User: What chemical problem does this site on the putative YigZ family protein from Pseudomonadota pose for a 69-residue minibinder?

Target sequence: MNQAYAVPAAPIMLSAEIKKSRFITLLEPACGTVAAKAFIARIRAEHPSAAHHCWAYIAGPADDQQQWGFSDDGEPSGTAGRPMLAQLAGSGLGEITAVVVRYYGGVRLGTGGLVKAYGGGVQQALKRVVRQQKIPYSRFILSCSYGQVAWVEAVVRQVDGRILQGDYQESIILSVELPAARLDEANEKLRDLSHGALLFSADSQ

Starting binder: MEKRTYHVSGYVVDIWLDPDLDPLAAGVRPPEAGRVYENAVVIPVAELEAAGDTDAYVQEAARRFLAQR

Reply: The site combines a strand bearing aromatic side chains, loops rich in glycine and polar residues, and a helix carrying an arginine. A binder has to cover the greasy surfaces while replacing the hydrogen bonds that nearby polar groups make with water. Every structure and binding outcome here comes from computation, not experiment.

User: Imagine a candidate that differs from the starting binder only by R35D. How does its affinity compare?

Reply: Its predicted affinity is far higher. In a binder loop, R35 hydrogen bonds to the backbone of target E75. Aspartate instead bonds to target S71 and the backbone of D73 and G74, while its own backbone also engages S71. A carboxylate probably suits this loop's hydrogen bond donors better than arginine does. This candidate becomes the parent sequence.

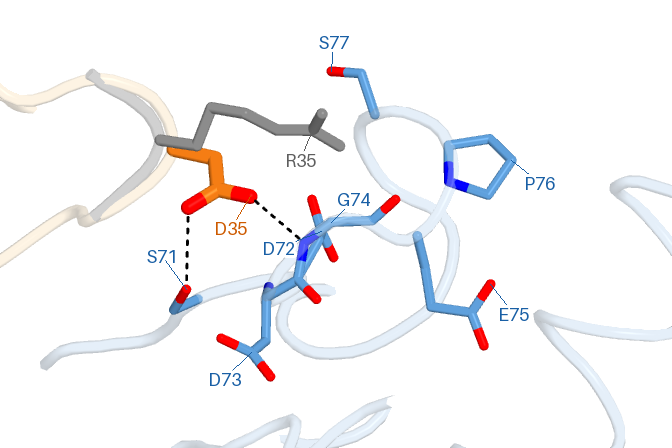
R35D is shown near target S71 through S77, with the old side chain gray, the new one orange and target residues blue. The close-ups each come from a single predicted structure, whose polar contacts are dashed; the text counts only contacts that most of the models share.

User: Is D35A with N39I expected to keep, gain or lose binding?

Reply: It is likely to lose a great deal, so the parent sequence stays. In the parent, D35 bonds to target S71, D73 and G74, while N39, in the binder's fourth strand, bonds to the backbone of target Q66 and W68. The candidate has no reliable predicted placement. Losing the carboxylate may matter, but neither change can be blamed alone.

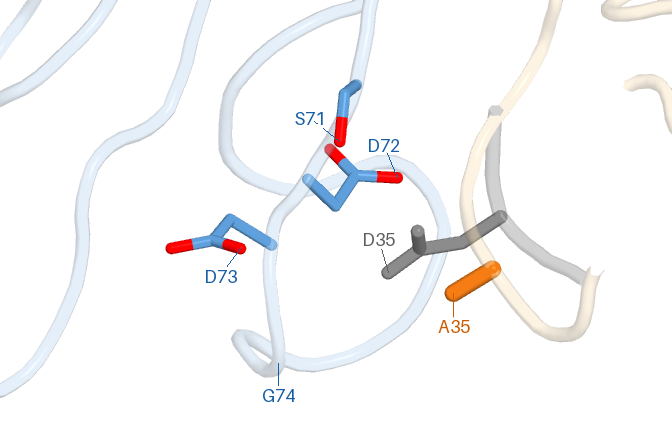
D35A is shown beside target S71, D72, D73 and G74.

User: Does the binder attach better after W16Y?

Reply: No, it is predicted to attach far less well, and the change is dropped. From the binder's second strand, W16 rests against target F70, S77, G78 and R82 and hydrogen bonds to S77. Tyrosine keeps most of this and adds a bond to the G78 backbone, but leaves F70. Binder A40 picks up contact with F70, while binder D35 loses a bond to target S71. The smaller ring may cover the patch less fully in this sequence.

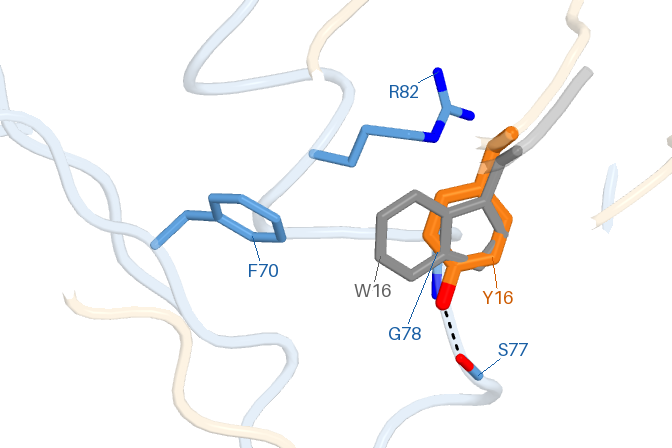
W16Y is shown with target F70, S77, G78 and R82.

User: Rate G27Q as a change to binding.

Reply: Very harmful, the prediction suggests, and it is not kept. G27, in the binder's third strand, only grazes target F70, and the glutamine candidate cannot be placed with confidence. There may be little room for a side chain here.

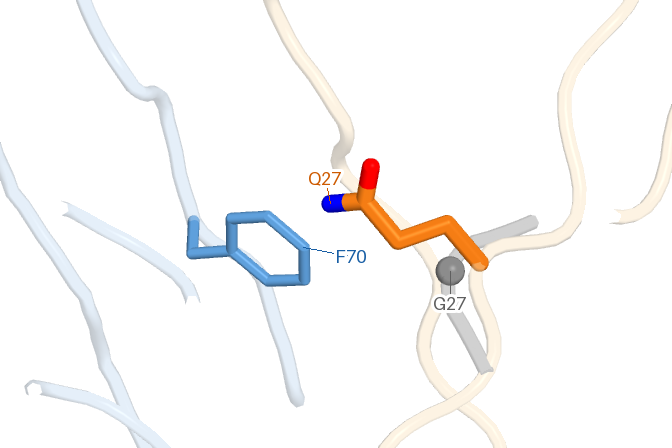
G27Q is shown next to target F70.

User: Suppose the parent sequence takes both L21A and V42Y. How does affinity compare?

Reply: Modelled affinity is higher, and both changes carry forward. Binder loop position 21 only brushes target R82 either way. In the fourth strand, V42 contacts target Q65 and W68, whereas tyrosine spans W68 and A89 on the target helix. Binder E38 loses its salt bridge to target K37, and binder A40 its packing against W68. The ring's longer reach may outweigh those losses, though its contribution is not isolated.

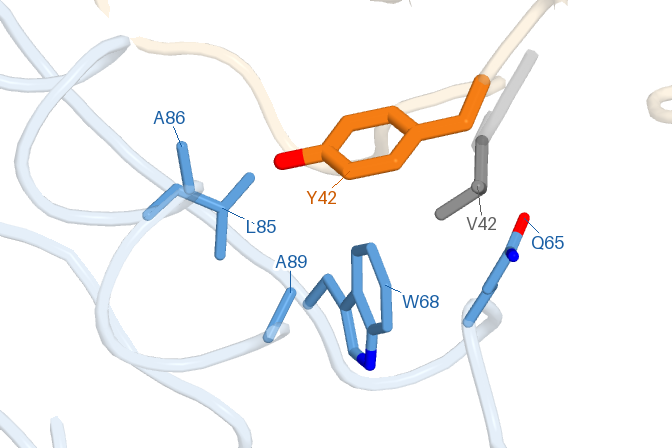
V42Y is shown with target Q65, W68, L85, A86 and A89.

User: Should M1Y keep, gain or lose binding?

Reply: It is expected to lose binding, so methionine stays. At the binder's tip, M1 lies against target G78, R82 and T111. Tyrosine hydrogen bonds to R82 and the G78 backbone and touches target T111 and V115. These contacts do not explain the decline.

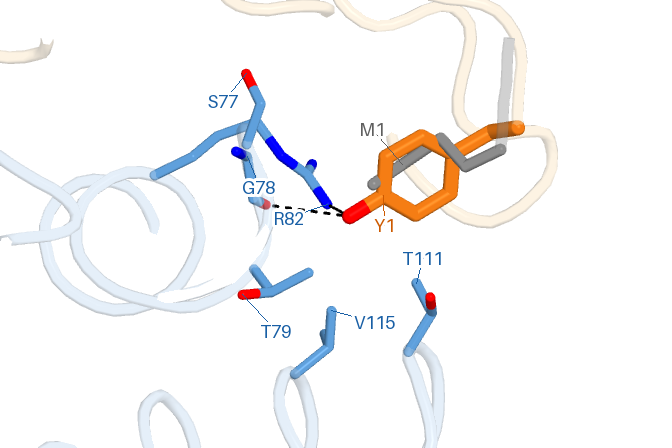
M1Y is shown near target G78, R82, T111 and V115.

User: After N39A, does the binder attach better?

Reply: Yes, it is predicted to attach better, and N39A joins the parent sequence. Here N39 bonds to the backbone of target Q65 and Q66. Alanine instead nestles against Q66 and pairs backbone to backbone with target W68. Binder A40 regains contact with W68, and the backbone of binder Y42 bonds to Q65. The small side chain seems to let the strands settle together.

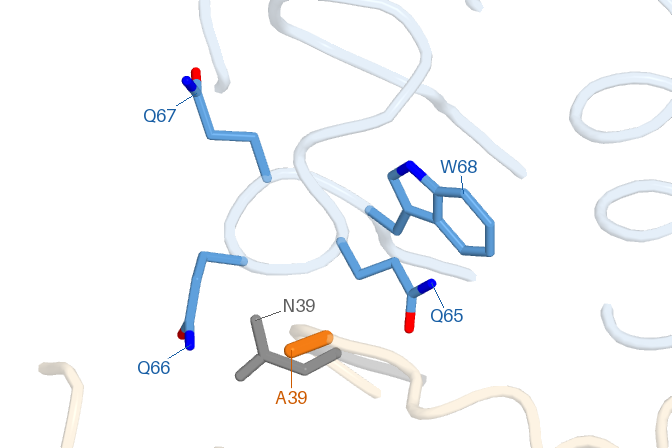
N39A is shown alongside target Q65, Q66, Q67 and W68.

User: How do you rate Y37H together with F65Y?

Reply: Harmful to predicted binding, so neither is kept. In the fourth strand, histidine preserves Y37's packing and backbone pairing with target F70. In the binder's second helix, F65 sits against target Q65 and Q66, with a backbone bond to Q66, but tyrosine hardly reaches them. Binder D35, A39 and Y42 also lose contacts, and D35 nears the like charge of target D72, although binder K3 and A25 gain packing. Either change could be responsible.

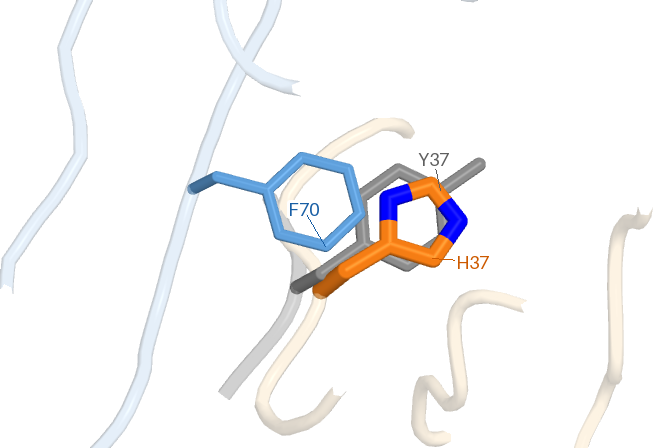
Y37H is shown beside target F70.

User: Picture the parent sequence with only A40K. How does affinity compare?

Reply: Predicted affinity is far lower, and alanine stays. A40, in the fourth strand, tucks against target W68, and the lysine candidate has no dependable bound arrangement. A long, charged side chain probably fits poorly against this hydrophobic surface.

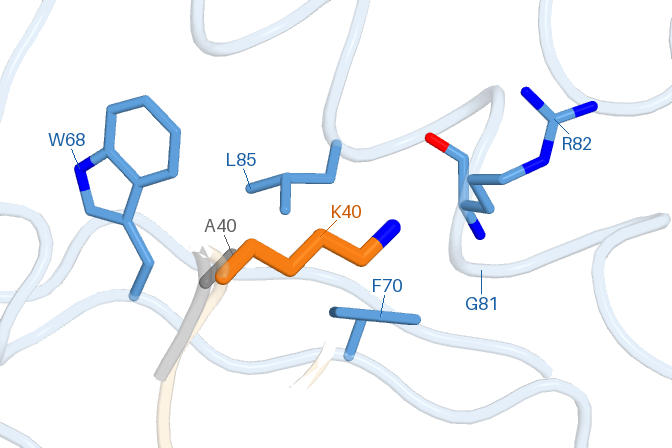
A40K is laid onto the parent's pose, with target W68, F70, G81, R82 and L85.

User: Is D35E likely to keep, gain or lose binding?

Reply: It is predicted to keep it, and the parent retains D35. Glutamate gives up the bonds to target S71, D73 and G74, bonds to S77 instead, and approaches the negative charge of D72. Aspartate's exact network therefore seems replaceable when another carboxylate finds a partner in this target loop.

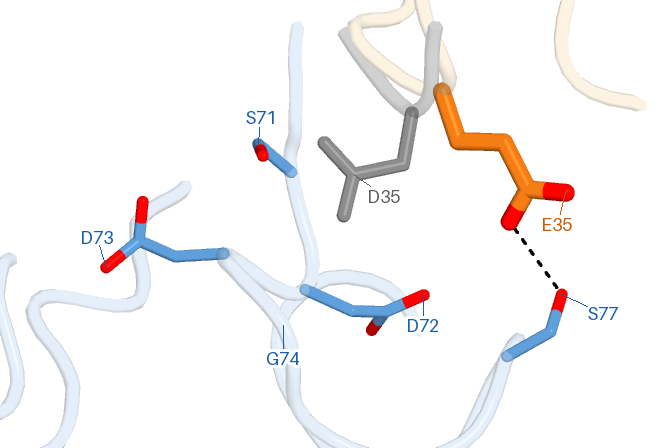
D35E is shown with target S71, D72, D73, G74 and S77.

User: Does V36E make the binder attach better?

Reply: No, modelled attachment is about as before, so valine stays. Both side chains lean on target W55 from a binder loop. Glutamate's methylene groups may supply the contact while its charge stays in water.

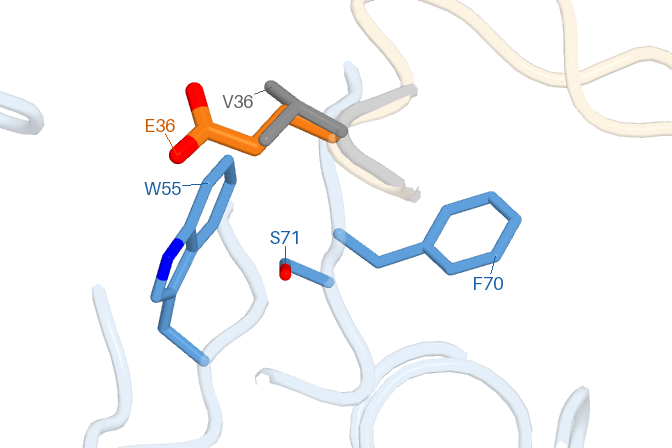
V36E is shown near target W55, F70 and S71.

User: Rate the combination of K3S and Q68Y.

Reply: Neutral, by prediction, and neither carries forward. K3, in the binder's first strand, hydrogen bonds to target S77, while serine finds no lasting partner. Position 68, in the binder's second helix, only skims target Q66 with either side chain. The lysine's bond appears dispensable, at least in this pairing.

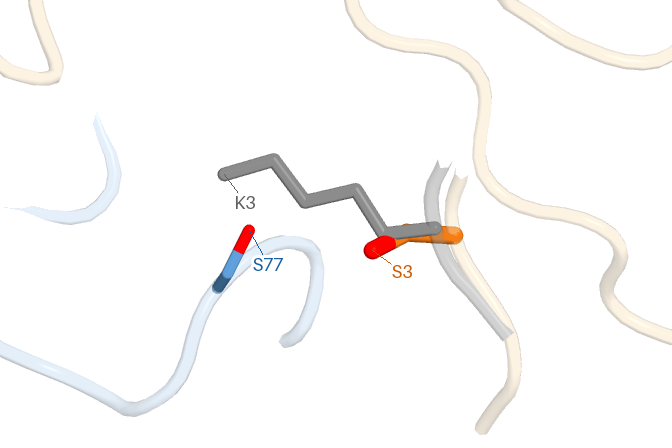
K3S is shown beside target S77.

User: Imagine M1D as the only change. What happens to affinity?

Reply: Computed affinity is far lower, and the change is dropped. M1 covers target G78 and R82, whereas aspartate makes no stable contact despite the nearby positive charge. Binder W16 also loses its hold on target S77, and binder D18 its packing against R82. A short, charged residue here may unsettle the neighbouring contacts.

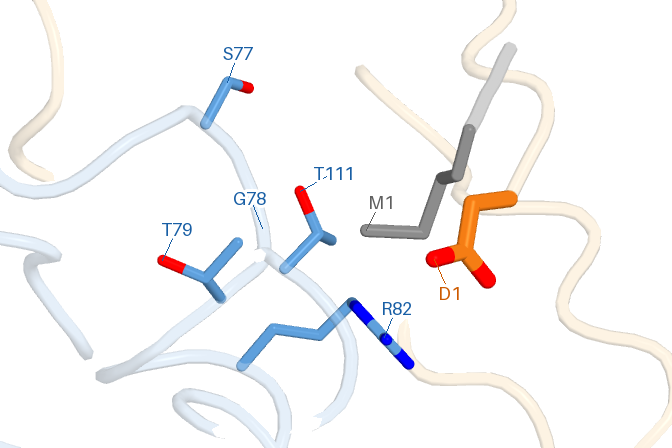
M1D is shown with target S77, G78, T79, R82 and T111.

User: Does Y42E keep, gain or lose binding?

Reply: It is expected to keep it, and Y42 stays. Glutamate retains the backbone bond to target Q65 and the contact with W68, but gives up tyrosine's contacts with target A86 and A89. Reaching that helix therefore looks optional, which cautions against crediting it for the earlier gain.

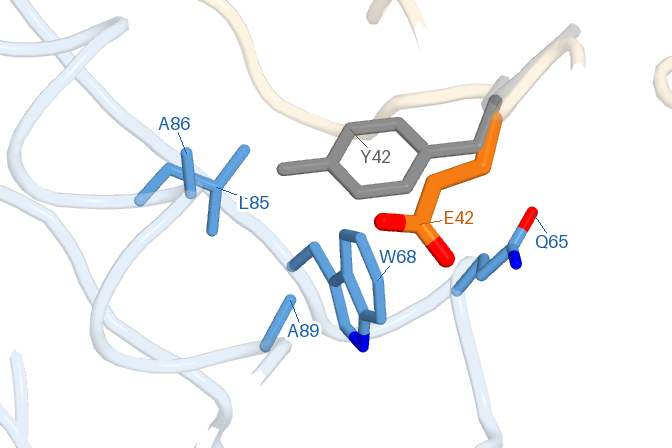
Y42E is shown among target Q65, W68, L85, A86 and A89.

User: Is attachment better after Y37L?

Reply: No, predicted attachment is far weaker, so tyrosine stays. Y37 lies against target F70 and pairs with its backbone, while the leucine candidate yields no trustworthy pose. Since histidine preserves both contacts, a flat ring may be what this position needs.

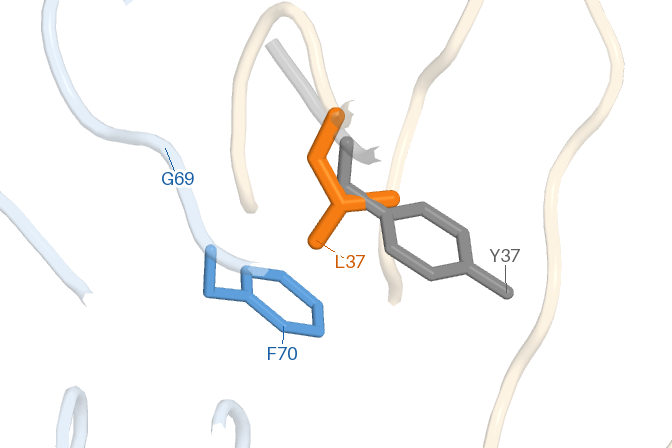
Y37L is laid onto the parent's pose beside target G69 and F70.

User: Rate W16Y combined with Y42F.

Reply: Most likely neutral for predicted binding, leaving the parent sequence unchanged. This time Y16 keeps all of tryptophan's partners, including target F70. F42 loses the hydrogen bond to target A86 but packs across W68, L85, A86 and A89. Binder M1 trades contact with target G78 for backbone pairing with S77, and binder A25 meets target R82. Y42F may compensate, but the parent has also changed since W16Y alone, so the cause is uncertain.

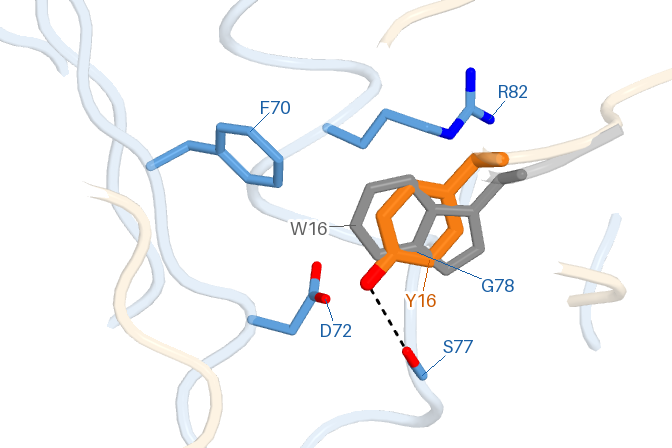
W16Y is shown with target F70, D72, S77, G78 and R82.

User: How does affinity compare if only R69M differs?

Reply: Predicted affinity is comparable, and arginine stays. The binder's terminal residue swaps a hydrogen bond to target Q66 for packing against it, while a backbone bond to Q66 passes from binder F65 to Q68. The exchanges appear to balance.

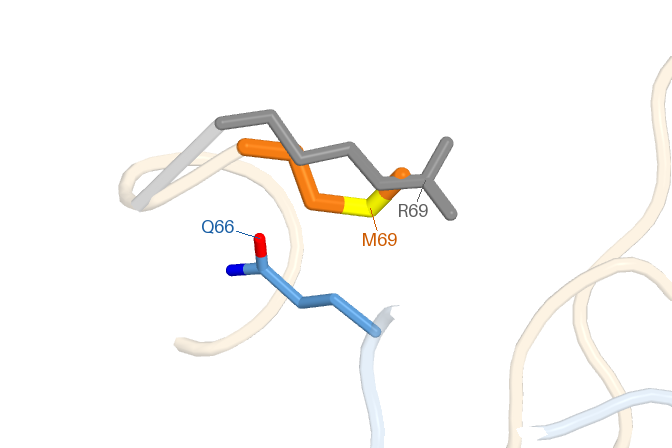
R69M is shown next to target Q66.

User: Is M1L expected to keep, gain or lose binding?

Reply: It is expected to keep it, and the parent retains M1. Leucine still touches target G78, though no longer R82. Given the tyrosine and aspartate results, a medium-sized aliphatic side chain seems to suit this spot.

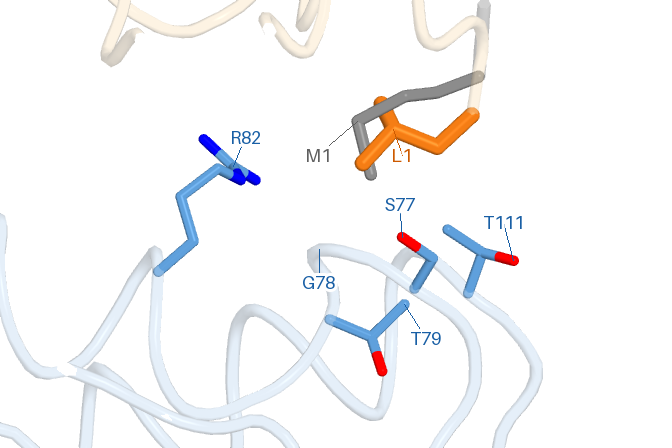
M1L is shown near target S77, G78, T79, R82 and T111.

User: Which candidate ranks best overall, and what does this target want from a binder?

Reply: The best carries L21A, R35D, N39A and V42Y. It is predicted to bind far better than the start, with a confidently modelled interface.

Its sequence: MEKRTYHVSGYVVDIWLDPDADPLAAGVRPPEAGDVYEAAVYIPVAELEAAGDTDAYVQEAARRFLAQR

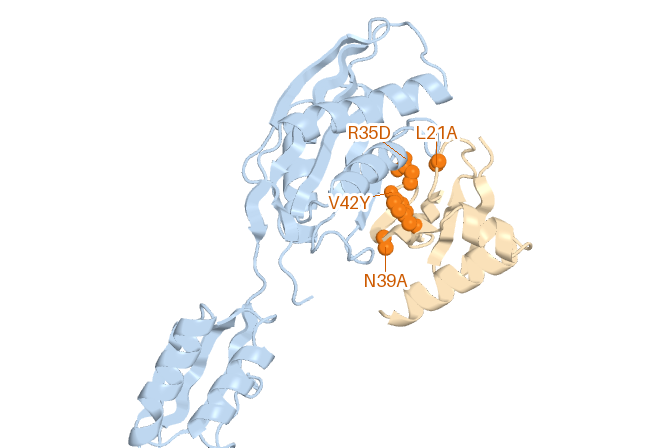
The whole complex is shown with the target pale blue, the binder pale orange and side chains that differ from the start as orange spheres.

The predictions favor a binder strand whose backbone pairs with target W68 and F70, with a ring at binder position 37 and alanines at 39 and 40. In the preceding loop, they favor aspartate or glutamate over arginine at 35, hydrogen bonding within the target stretch from S71 to S77.

Around target G78 and R82, they favor methionine or leucine at binder position 1 and an aromatic at 16 that also reaches target F70, most dependably tryptophan. Binder D18 forms a salt bridge with R82, though no candidate tests it. Binder position 42 covers target W68 and accepts tyrosine or glutamate, while binder F65 lies against target Q65 and Q66. Binder positions 3, 36, 68 and 69 tolerate the substitutions tried.

The predictions disfavor glutamine at binder position 27, lysine at 40, leucine at 37, and aspartate or tyrosine at 1, as well as the pairs D35A with N39I and Y37H with F65Y.